The target was a tetratricopeptide repeat domain protein from Synechococcales.

Target sequence: MEAIRRDACLRNVRLEQLQEQIKRCDAVVEAFPDDPAPRNDRYLLHSLAGNDKAACQDLRQAAKLAKAIPAERLDPQLRSDLEVRQQLCDPAGPAGAPAP

Starting nanobody, numbered sequentially along the chain: EVQLLESGGGEVQPGGSLRLSCAASGSISIILESSWYRQAPGKQREWVSTITRGGKIVYAESVKGRFTISRDNAKNTLYLQMSSLRAEDTAVYYCARFILTDDEEWIVGWYWGQGTLVTVKP

Here is the predicted structure of the unmutated complex.
């Protein structure tokens, strides 16, 4: 069994294999549960699939995880992505409610 | 091969206006997000504005009310209309677009332009 790569969610994505890619990304999220990056990546996959509710659930959790990371250890591009995408999700779920 | 080409930068006086353009070329299936970023000398790159495939628009607080993001989907071109420019807006402006290609590779990812310089005189 090959080691799961942290960046596997968005490698070689094809629309015809989108459900398989989401399952691969599920494994990445489970392997790195404290890392906000795989959840930020799964947001994008769910957005491509039209699963906006699931996408924004992942984004909200990624933002929560990122707040636990010291600023000098958080990738600046990831921080920017999370801030932008939180604004995009806010009208759909402004309260930040826990997932059902 | 997807490429982004920015244009429209230049020098302006405070209070002036500029319009930046970013044309995307290549084998493009879907453009999911289109953003402007900027980087002033000696500073970290900062996000400016984003428009989504569905037309949602968000702005950084520092430019809200002064900058307008828009697009022309027929030309795959992104725009940034900048008004009421200040010295603090001086930066290299970058176009960043999240694109699914429609070539044999079917790659989804961020594509970046090389930047266009905006200088607002002190």
């Amino acid at each position: 069994m090959e080691a799961i790569r942290r960046d596997a969610c968005l490698r070689n994505v094809r629309l015809e294999q989108l459900q398989e890619q989401i399952k691969r990304c599920d494994a990445v999220v489970e392997a790195f549960p404290d890392d906000p990056a795989p959840r930020n990546d799964r947001y994008l996959l769910h957005s491509l699939a039209g699963n906006d509710k699931a996408a924004c659930q992942d984004l909200r959790q990624a933002a929560k995880l990122a707040k636990a990371i010291p600023a000098e250890r958080l990738d600046p591009q990831l921080r920017s992505d999370l801030e932008v995408r939180q604004q995009l999700c806010d009208p759909a779920g402004p309260a930040g409610a826990p997932a059902p | 091969e997807v490429q982004l080409l920015e244009s429209g930068g230049g020098e302006v006086q405070p209070g002036g206006s500029l319009r930046l353009s970013c044309a995307a070329s290549g084998s493009i299936s879907i453009i999911l997000e289109s953003s402007w970023y900027r980087q002033a000398p000696g500073k970290q790159r900062e996000w400016v504005s984003t428009i989504t495939r569905g037309g949602k628009i968000v702005y950084a607080e520092s430019v809200k009310g002064r900058f307008t993001i828009s697009r022309d989907n027929a030309k795959n071109t992104l725009y940034l209309q900048m008004s009421s420019l200040r010295a603090e807006d001086t930066a290299v402006y970058y176009c960043a677009r999240f694109i699914l290609t429609d070539d044999e590779e079917w790659i989804v990812g961020w594509y970046w332009g090389q930047g266009t310089l905006v200088t607002v005189k002190p």

All structures and binding effects here came from computation, and none was measured.

Relative to the starting design, Y59W/E105Q/I107V was predicted to leave complex formation essentially unaffected. Binder position 59 in CDR2 only grazed target Gln87 with either ring. In CDR3, position 105 traded a marginal contact with target Arg14 for one with Asn12, and position 107 lost its faint contact with target Val13. These side chains apparently contributed little, and the starting design was kept.

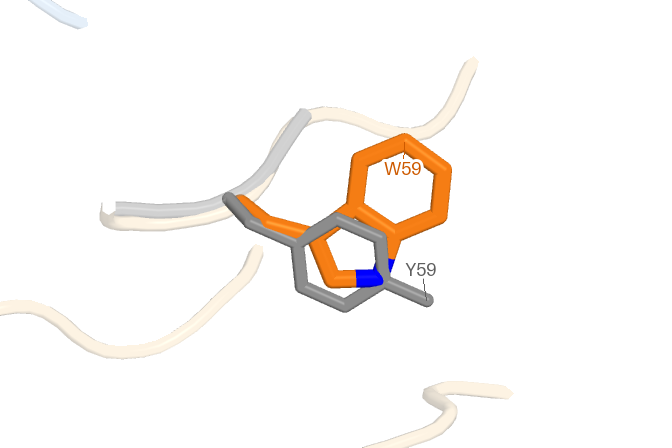
Y59W is shown with the old side chain gray and the new one orange; target residues, blue in close-ups, are too distant to appear here. Only one of the repeated predictions is pictured each time, with dashes for its possible hydrogen bonds; the text counts only contacts that most of the models share.

Following L32A/T52V/W106G, predicted binding was enhanced. In CDR3, Trp106 had rested against target Arg14, whereas Gly106 made a backbone-to-backbone hydrogen bond with target Val13, suggesting that the two loops could now draw closer. Ala32 in CDR1 gave up the leucine's packing against target Leu48, and position 52 in CDR2 stayed against target Leu88. The three contributions could not be separated here, and all were carried forward.

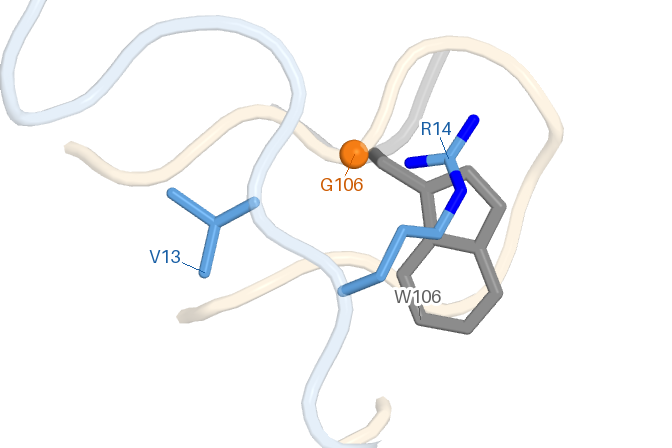
W106G is shown with target Val13 and Arg14, the old binder overlaid on the new pose.

The L100M variant was a worse predicted binder than the best design so far. Leu100 in CDR3 had packed against target Val13 and Leu15, while methionine reached Leu15 and Leu48. Other binder residues gained contact with target Leu48, but binder Ile30 lost both target leucines and framework Tyr37 lost its hydrogen bond to target Ser80. The branched leucine probably fitted this hydrophobic patch better, and it was retained.

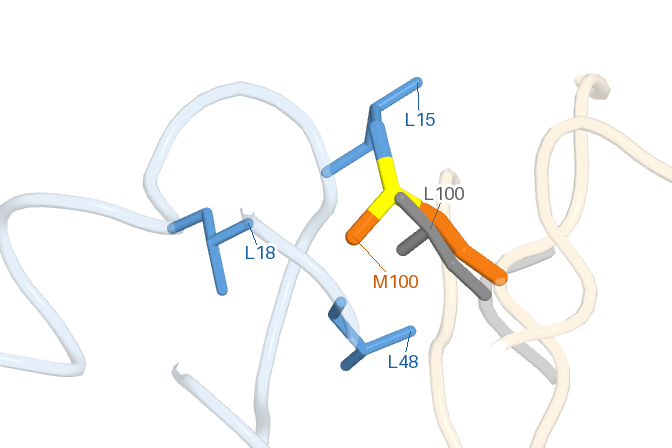
L100M is shown with target Leu15, Leu18 and Leu48, the old binder overlaid on the new pose.

Relative to the best design so far, I30R/K56I/G106Y was predicted to strongly disfavor complex formation. Binder Tyr106 lay against target Arg14 and Leu15 instead of bonding to the Val13 backbone. Binder Ile56 could not make the lysine's hydrogen bond to the target Leu88 backbone, and Arg30 bonded to the backbone of target Leu48 but left Leu15. The pose shifted, no single cause was isolated, and the set was dropped.

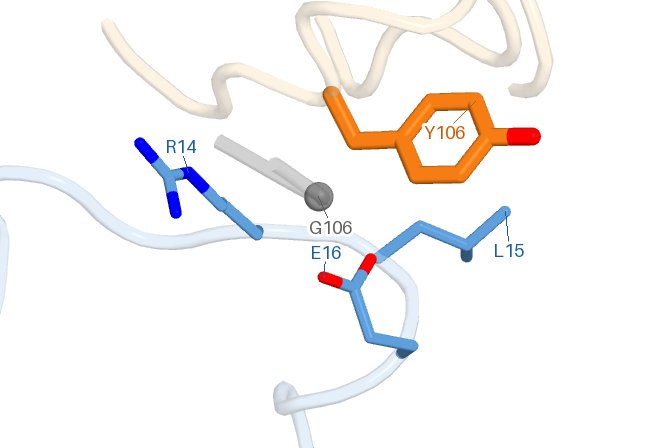
G106Y is shown with target Arg14, Leu15 and Glu16, the old binder overlaid on the new pose.

Following G109D, computed binding was enhanced. Neither residue at this CDR3 position touched the target consistently, but binder Gly106 and Val108 gained backbone hydrogen bonds to target Asn12 and Leu10, respectively, and binder Phe98 gained packing against Leu10. Aspartate is less flexible than glycine and may have steadied CDR3 alongside the target loop. It was carried forward.

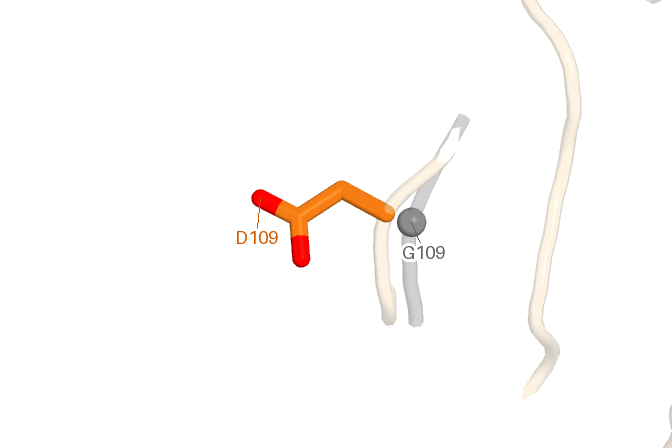
G109D is shown with no target residue near enough to draw.

The E33L/K56E/I57V variant was a far worse predicted binder than the best design so far. Replacing Glu33 in CDR1 removed its salt bridge to target Arg85, and binder Glu56 touched target Leu88 without the lysine's hydrogen bond. Binder position 57 had little contact to lose. The pose shifted and CDR3 lost hydrogen bonds to target Asn12 and Val13, perhaps because polar anchors had held the nanobody in register. None of the set was kept.

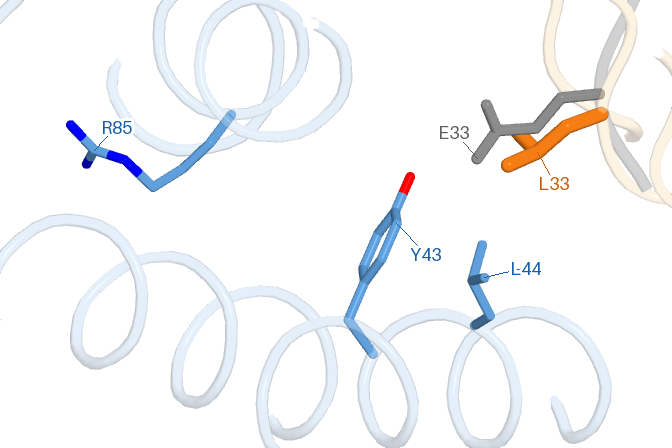
E33L is shown with target Tyr43, Leu44 and Arg85.

Relative to the best design so far, E33W/K56M/L100D was expected to strongly disfavor complex formation. Binder Trp33 spread across target Tyr43, Leu44, Val84 and Leu88, but the same two polar anchors were gone. Binder Asp100 put a charge against target Leu15 and lost Val13. Broader hydrophobic contact and new framework bonds to target Gln77 evidently did not compensate in the shifted pose, and the set was discarded.

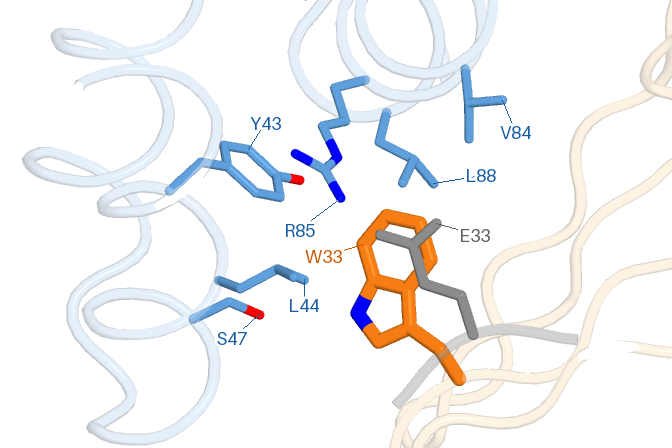
E33W is shown with target Tyr43, Leu44, Ser47, Val84, Arg85 and Leu88.

Following K56Y/E104D/I107R, predicted binding was greatly reduced. Binder Tyr56 lay against target Pro98, abandoning the bond to Leu88, and binder Arg107 brought a positive charge close to target Arg11. Either could have been costly, whereas binder Asp104 preserved the backbone hydrogen bond to target Arg14. These replacements were dropped.

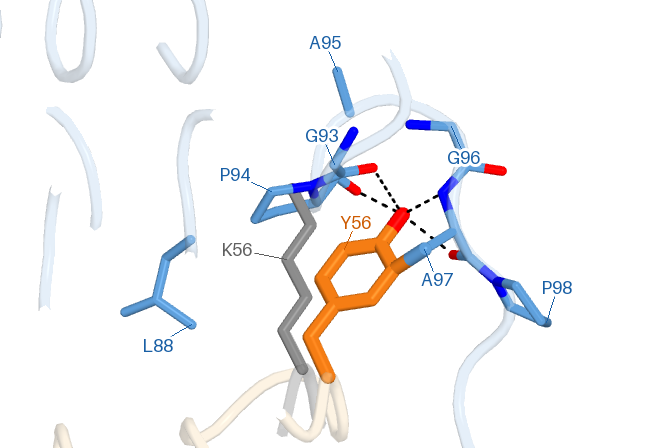
K56Y is shown with target Leu88 and the stretch from Gly93 to Pro98.

The G106T variant was a far worse binder in the model than the best design so far. Binder Gly106 had paired with the backbones of target Asn12 and Val13, and threonine kept only the Val13 bond. A branched side chain may have been hard to accommodate where the main chains ran so close. Glycine stayed.

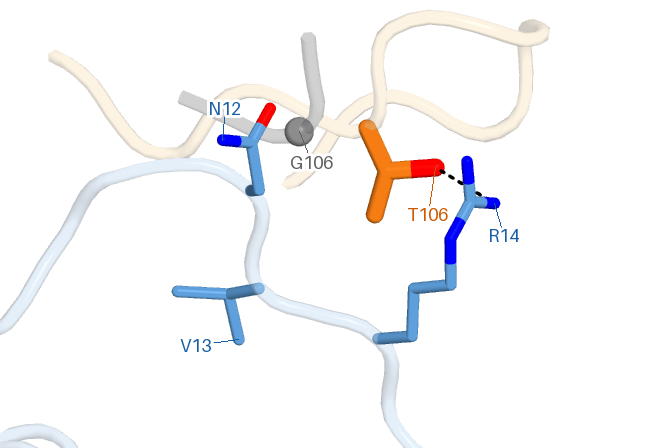
G106T is shown with target Asn12, Val13 and Arg14.

Relative to the best design so far, E105D/G106A/V108A was predicted to leave complex formation about the same. All three binder positions kept their backbone bonds to the target loop. Ala106 added packing against target Asn12 and Val13, while Ala108 lost target Val13 and Leu44. Small side chains seemed acceptable while the backbone pairing survived, but the set was not adopted.

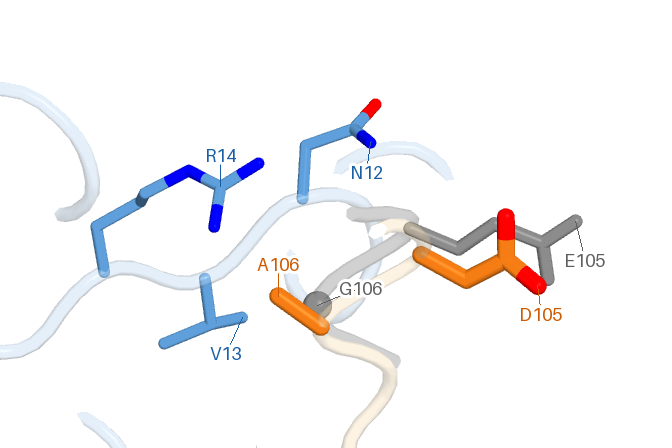
G106A and E105D are shown with target Asn12, Val13 and Arg14.

Following A32L, computed binding was sharply reduced. The restored leucine packed against target Leu48, which alanine had only brushed, but binder Ile30 lost its own contact there. Binder Trp47 and Phe98 also lost target Gln87 and Leu10, respectively. The extra bulk probably crowded CDR1, suggesting that L32A had contributed to the earlier gain. Alanine was retained.

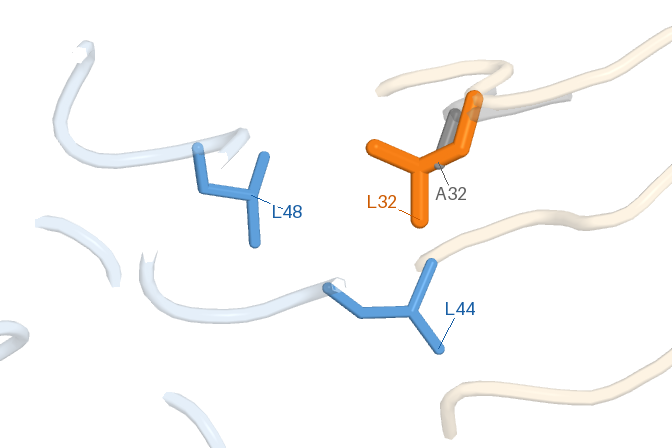
A32L is shown with target Leu44 and Leu48.

The V52T variant was about as good a predicted binder as the best design so far. Both of these similarly shaped side chains sat against target Leu88, so the hydroxyl appeared to matter little. Valine remained.

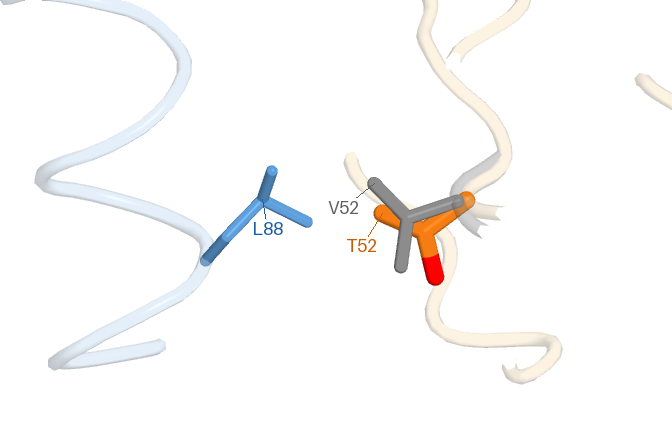
V52T is shown with target Leu88.

Relative to the best design so far, E104R was expected to leave complex formation largely unaffected. The hydrogen bond to target Arg14 came from the binder's backbone and survived the charge reversal, which probably explained the tolerance. Glutamate was kept.

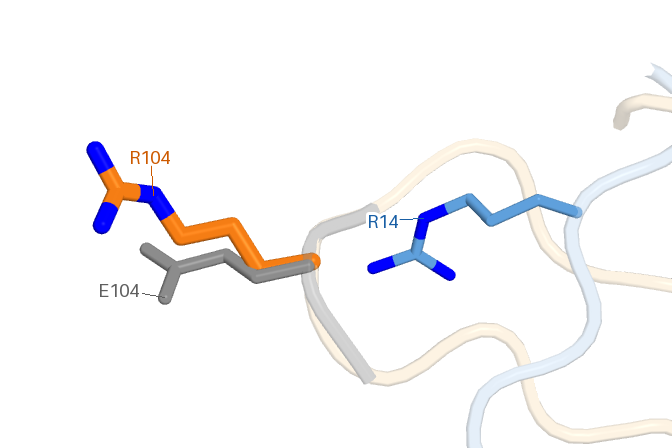
E104R is shown with target Arg14.

Following F98V, predicted binding was enhanced. At the base of CDR3, valine kept the contact with target Leu44 and gave up Leu10. Binder Ala32 settled against target Leu48, while binder Val108 left target Leu44. The smaller side chain may have let the surfaces seat better, although the contacts did not clearly explain the gain. Val98 was carried forward.

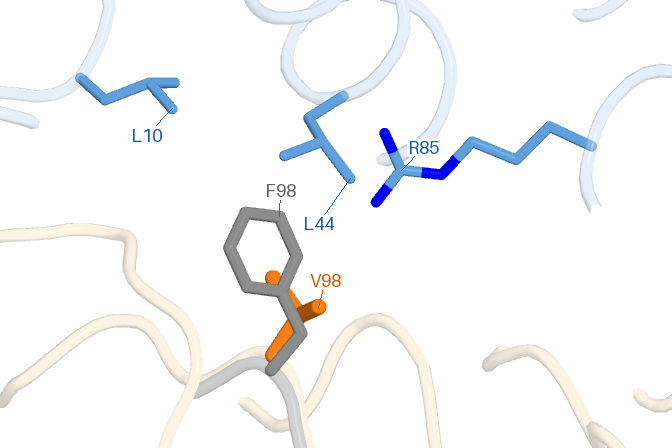
F98V is shown with target Leu10, Leu44 and Arg85.

The E33Y/L100E/V108L variant was a worse computed binder than the best design so far. Binder Tyr33 replaced the salt bridge with hydrogen bonds to target Tyr43 and Arg85. Binder Glu100 exchanged its predecessor's hydrophobic packing for a salt bridge to target Arg14 and a bond to the Val13 backbone, while binder Leu108 kept valine's contacts. The pose shifted and CDR3 lost some earlier backbone bonds, which may have outweighed the new polar contacts. The set was dropped.

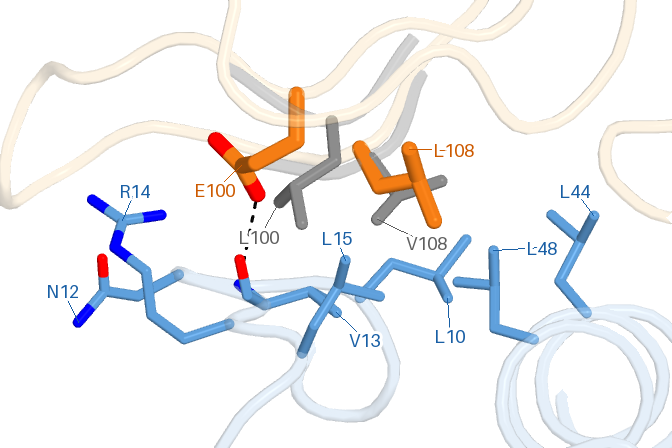
V108L and L100E are shown with target Leu10, Asn12 to Leu15, Leu44 and Leu48.

Relative to the best design so far, V58F/L100F/V108Y was predicted to strongly disfavor complex formation. Binder Phe58 lost target Gln87, Phe100 moved off target Leu15, and Tyr108 lost the backbone bond to target Leu10. Both new CDR3 rings pressed against target Leu10 and Leu44, so crowding may have caused the accompanying shift in pose. None was retained.

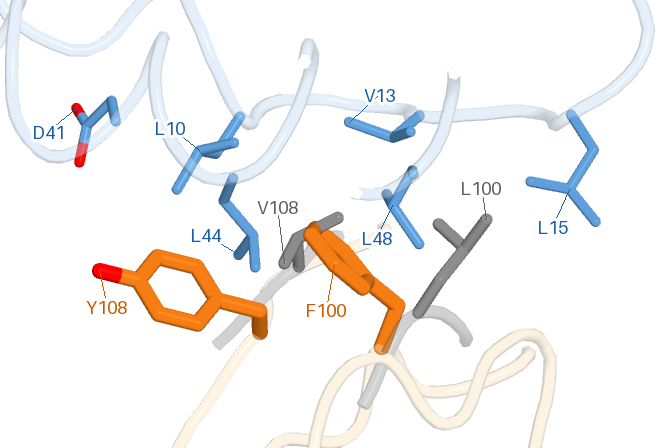
L100F and V108Y are shown with target Leu10, Val13, Leu15, Asp41, Leu44 and Leu48.

Following L100E alone, modelled binding was greatly reduced. Here glutamate lay against target Leu15, lost Val13 and formed no salt bridge to Arg14. Binder Ile30 and Ala32 also came away from target Leu48. An unpaired charge on this hydrophobic patch was the likely penalty, and leucine stayed.

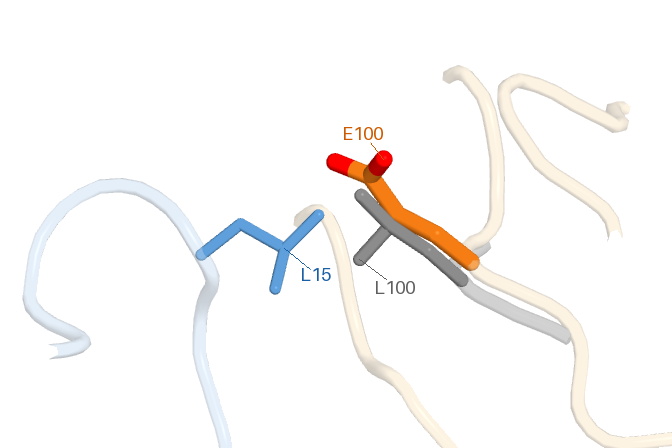
L100E is shown with target Leu15, the old binder overlaid on the new pose.

The G55Y/L100M/W110T variant was a worse predicted binder than the best design so far. Trp110 in CDR3 had packed against target Gln77 and Asp81 and hydrogen-bonded to the latter, all of which threonine lost. Binder Met100 kept leucine's partners, and Tyr55 only grazed target Ala97. Because L100M had been unfavorable alone, the decline could not be assigned to W110T. The set was not kept.

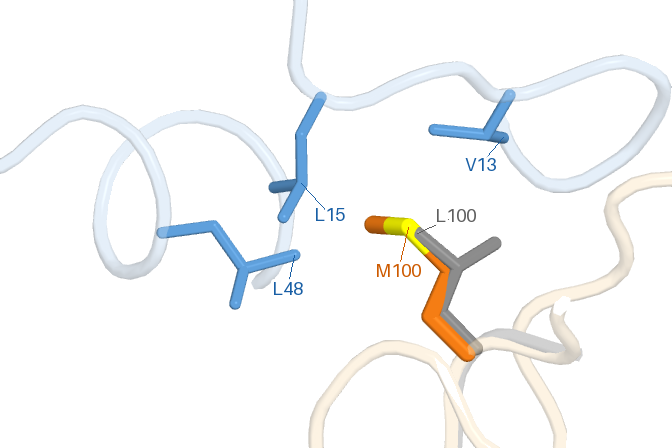
L100M is shown with target Val13, Leu15 and Leu48.

The best design overall carried L32A/T52V/F98V/W106G/G109D. It was predicted to bind far better than the starting nanobody, with a confidently modelled interface.

Final sequence: EVQLLESGGGEVQPGGSLRLSCAASGSISIIAESSWYRQAPGKQREWVSTIVRGGKIVYAESVKGRFTISRDNAKNTLYLQMSSLRAEDTAVYYCARVILTDDEEGIVDWYWGQGTLVTVKP

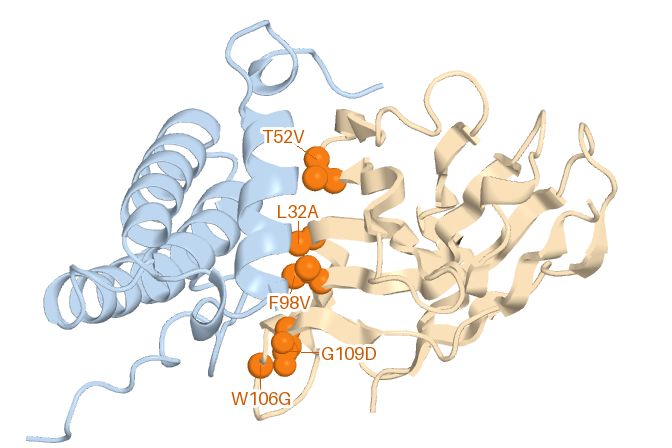
The whole final complex is shown with the target pale blue, the binder pale orange and the side chains that differ from the start as orange spheres.

The predictions favored a binder whose CDR3 backbone, from positions 103 to 108, hydrogen-bonded along the target loop from Leu10 to Arg14. This went with glycine at binder position 106, or alanine in one combination, and with aspartate at 109, which appeared to act indirectly. The hydrophobic patch of target Val13, Leu15, Leu44 and Leu48 was best met by aliphatic binder residues: Ile30, a small Ala32, Val98 and particularly Leu100.

Along the target helix from Gln77 to Leu88, the favored design packed binder Trp47, Thr50, Val58, Trp110 and Val52, where threonine served equally well. Its polar links ran from binder Glu33 to target Arg85, from Tyr37 to target Ser80 and from Lys56 to the target Leu88 backbone. Every design replacing Glu33 or Lys56 fared worse, though neither was changed alone. The predictions argued against leucine at binder position 32, phenylalanine at 98, methionine or an acidic residue at 100, and threonine or probably anything bulkier at 106. Less certainly, they also disfavored a positive charge at 107, next to target Arg11.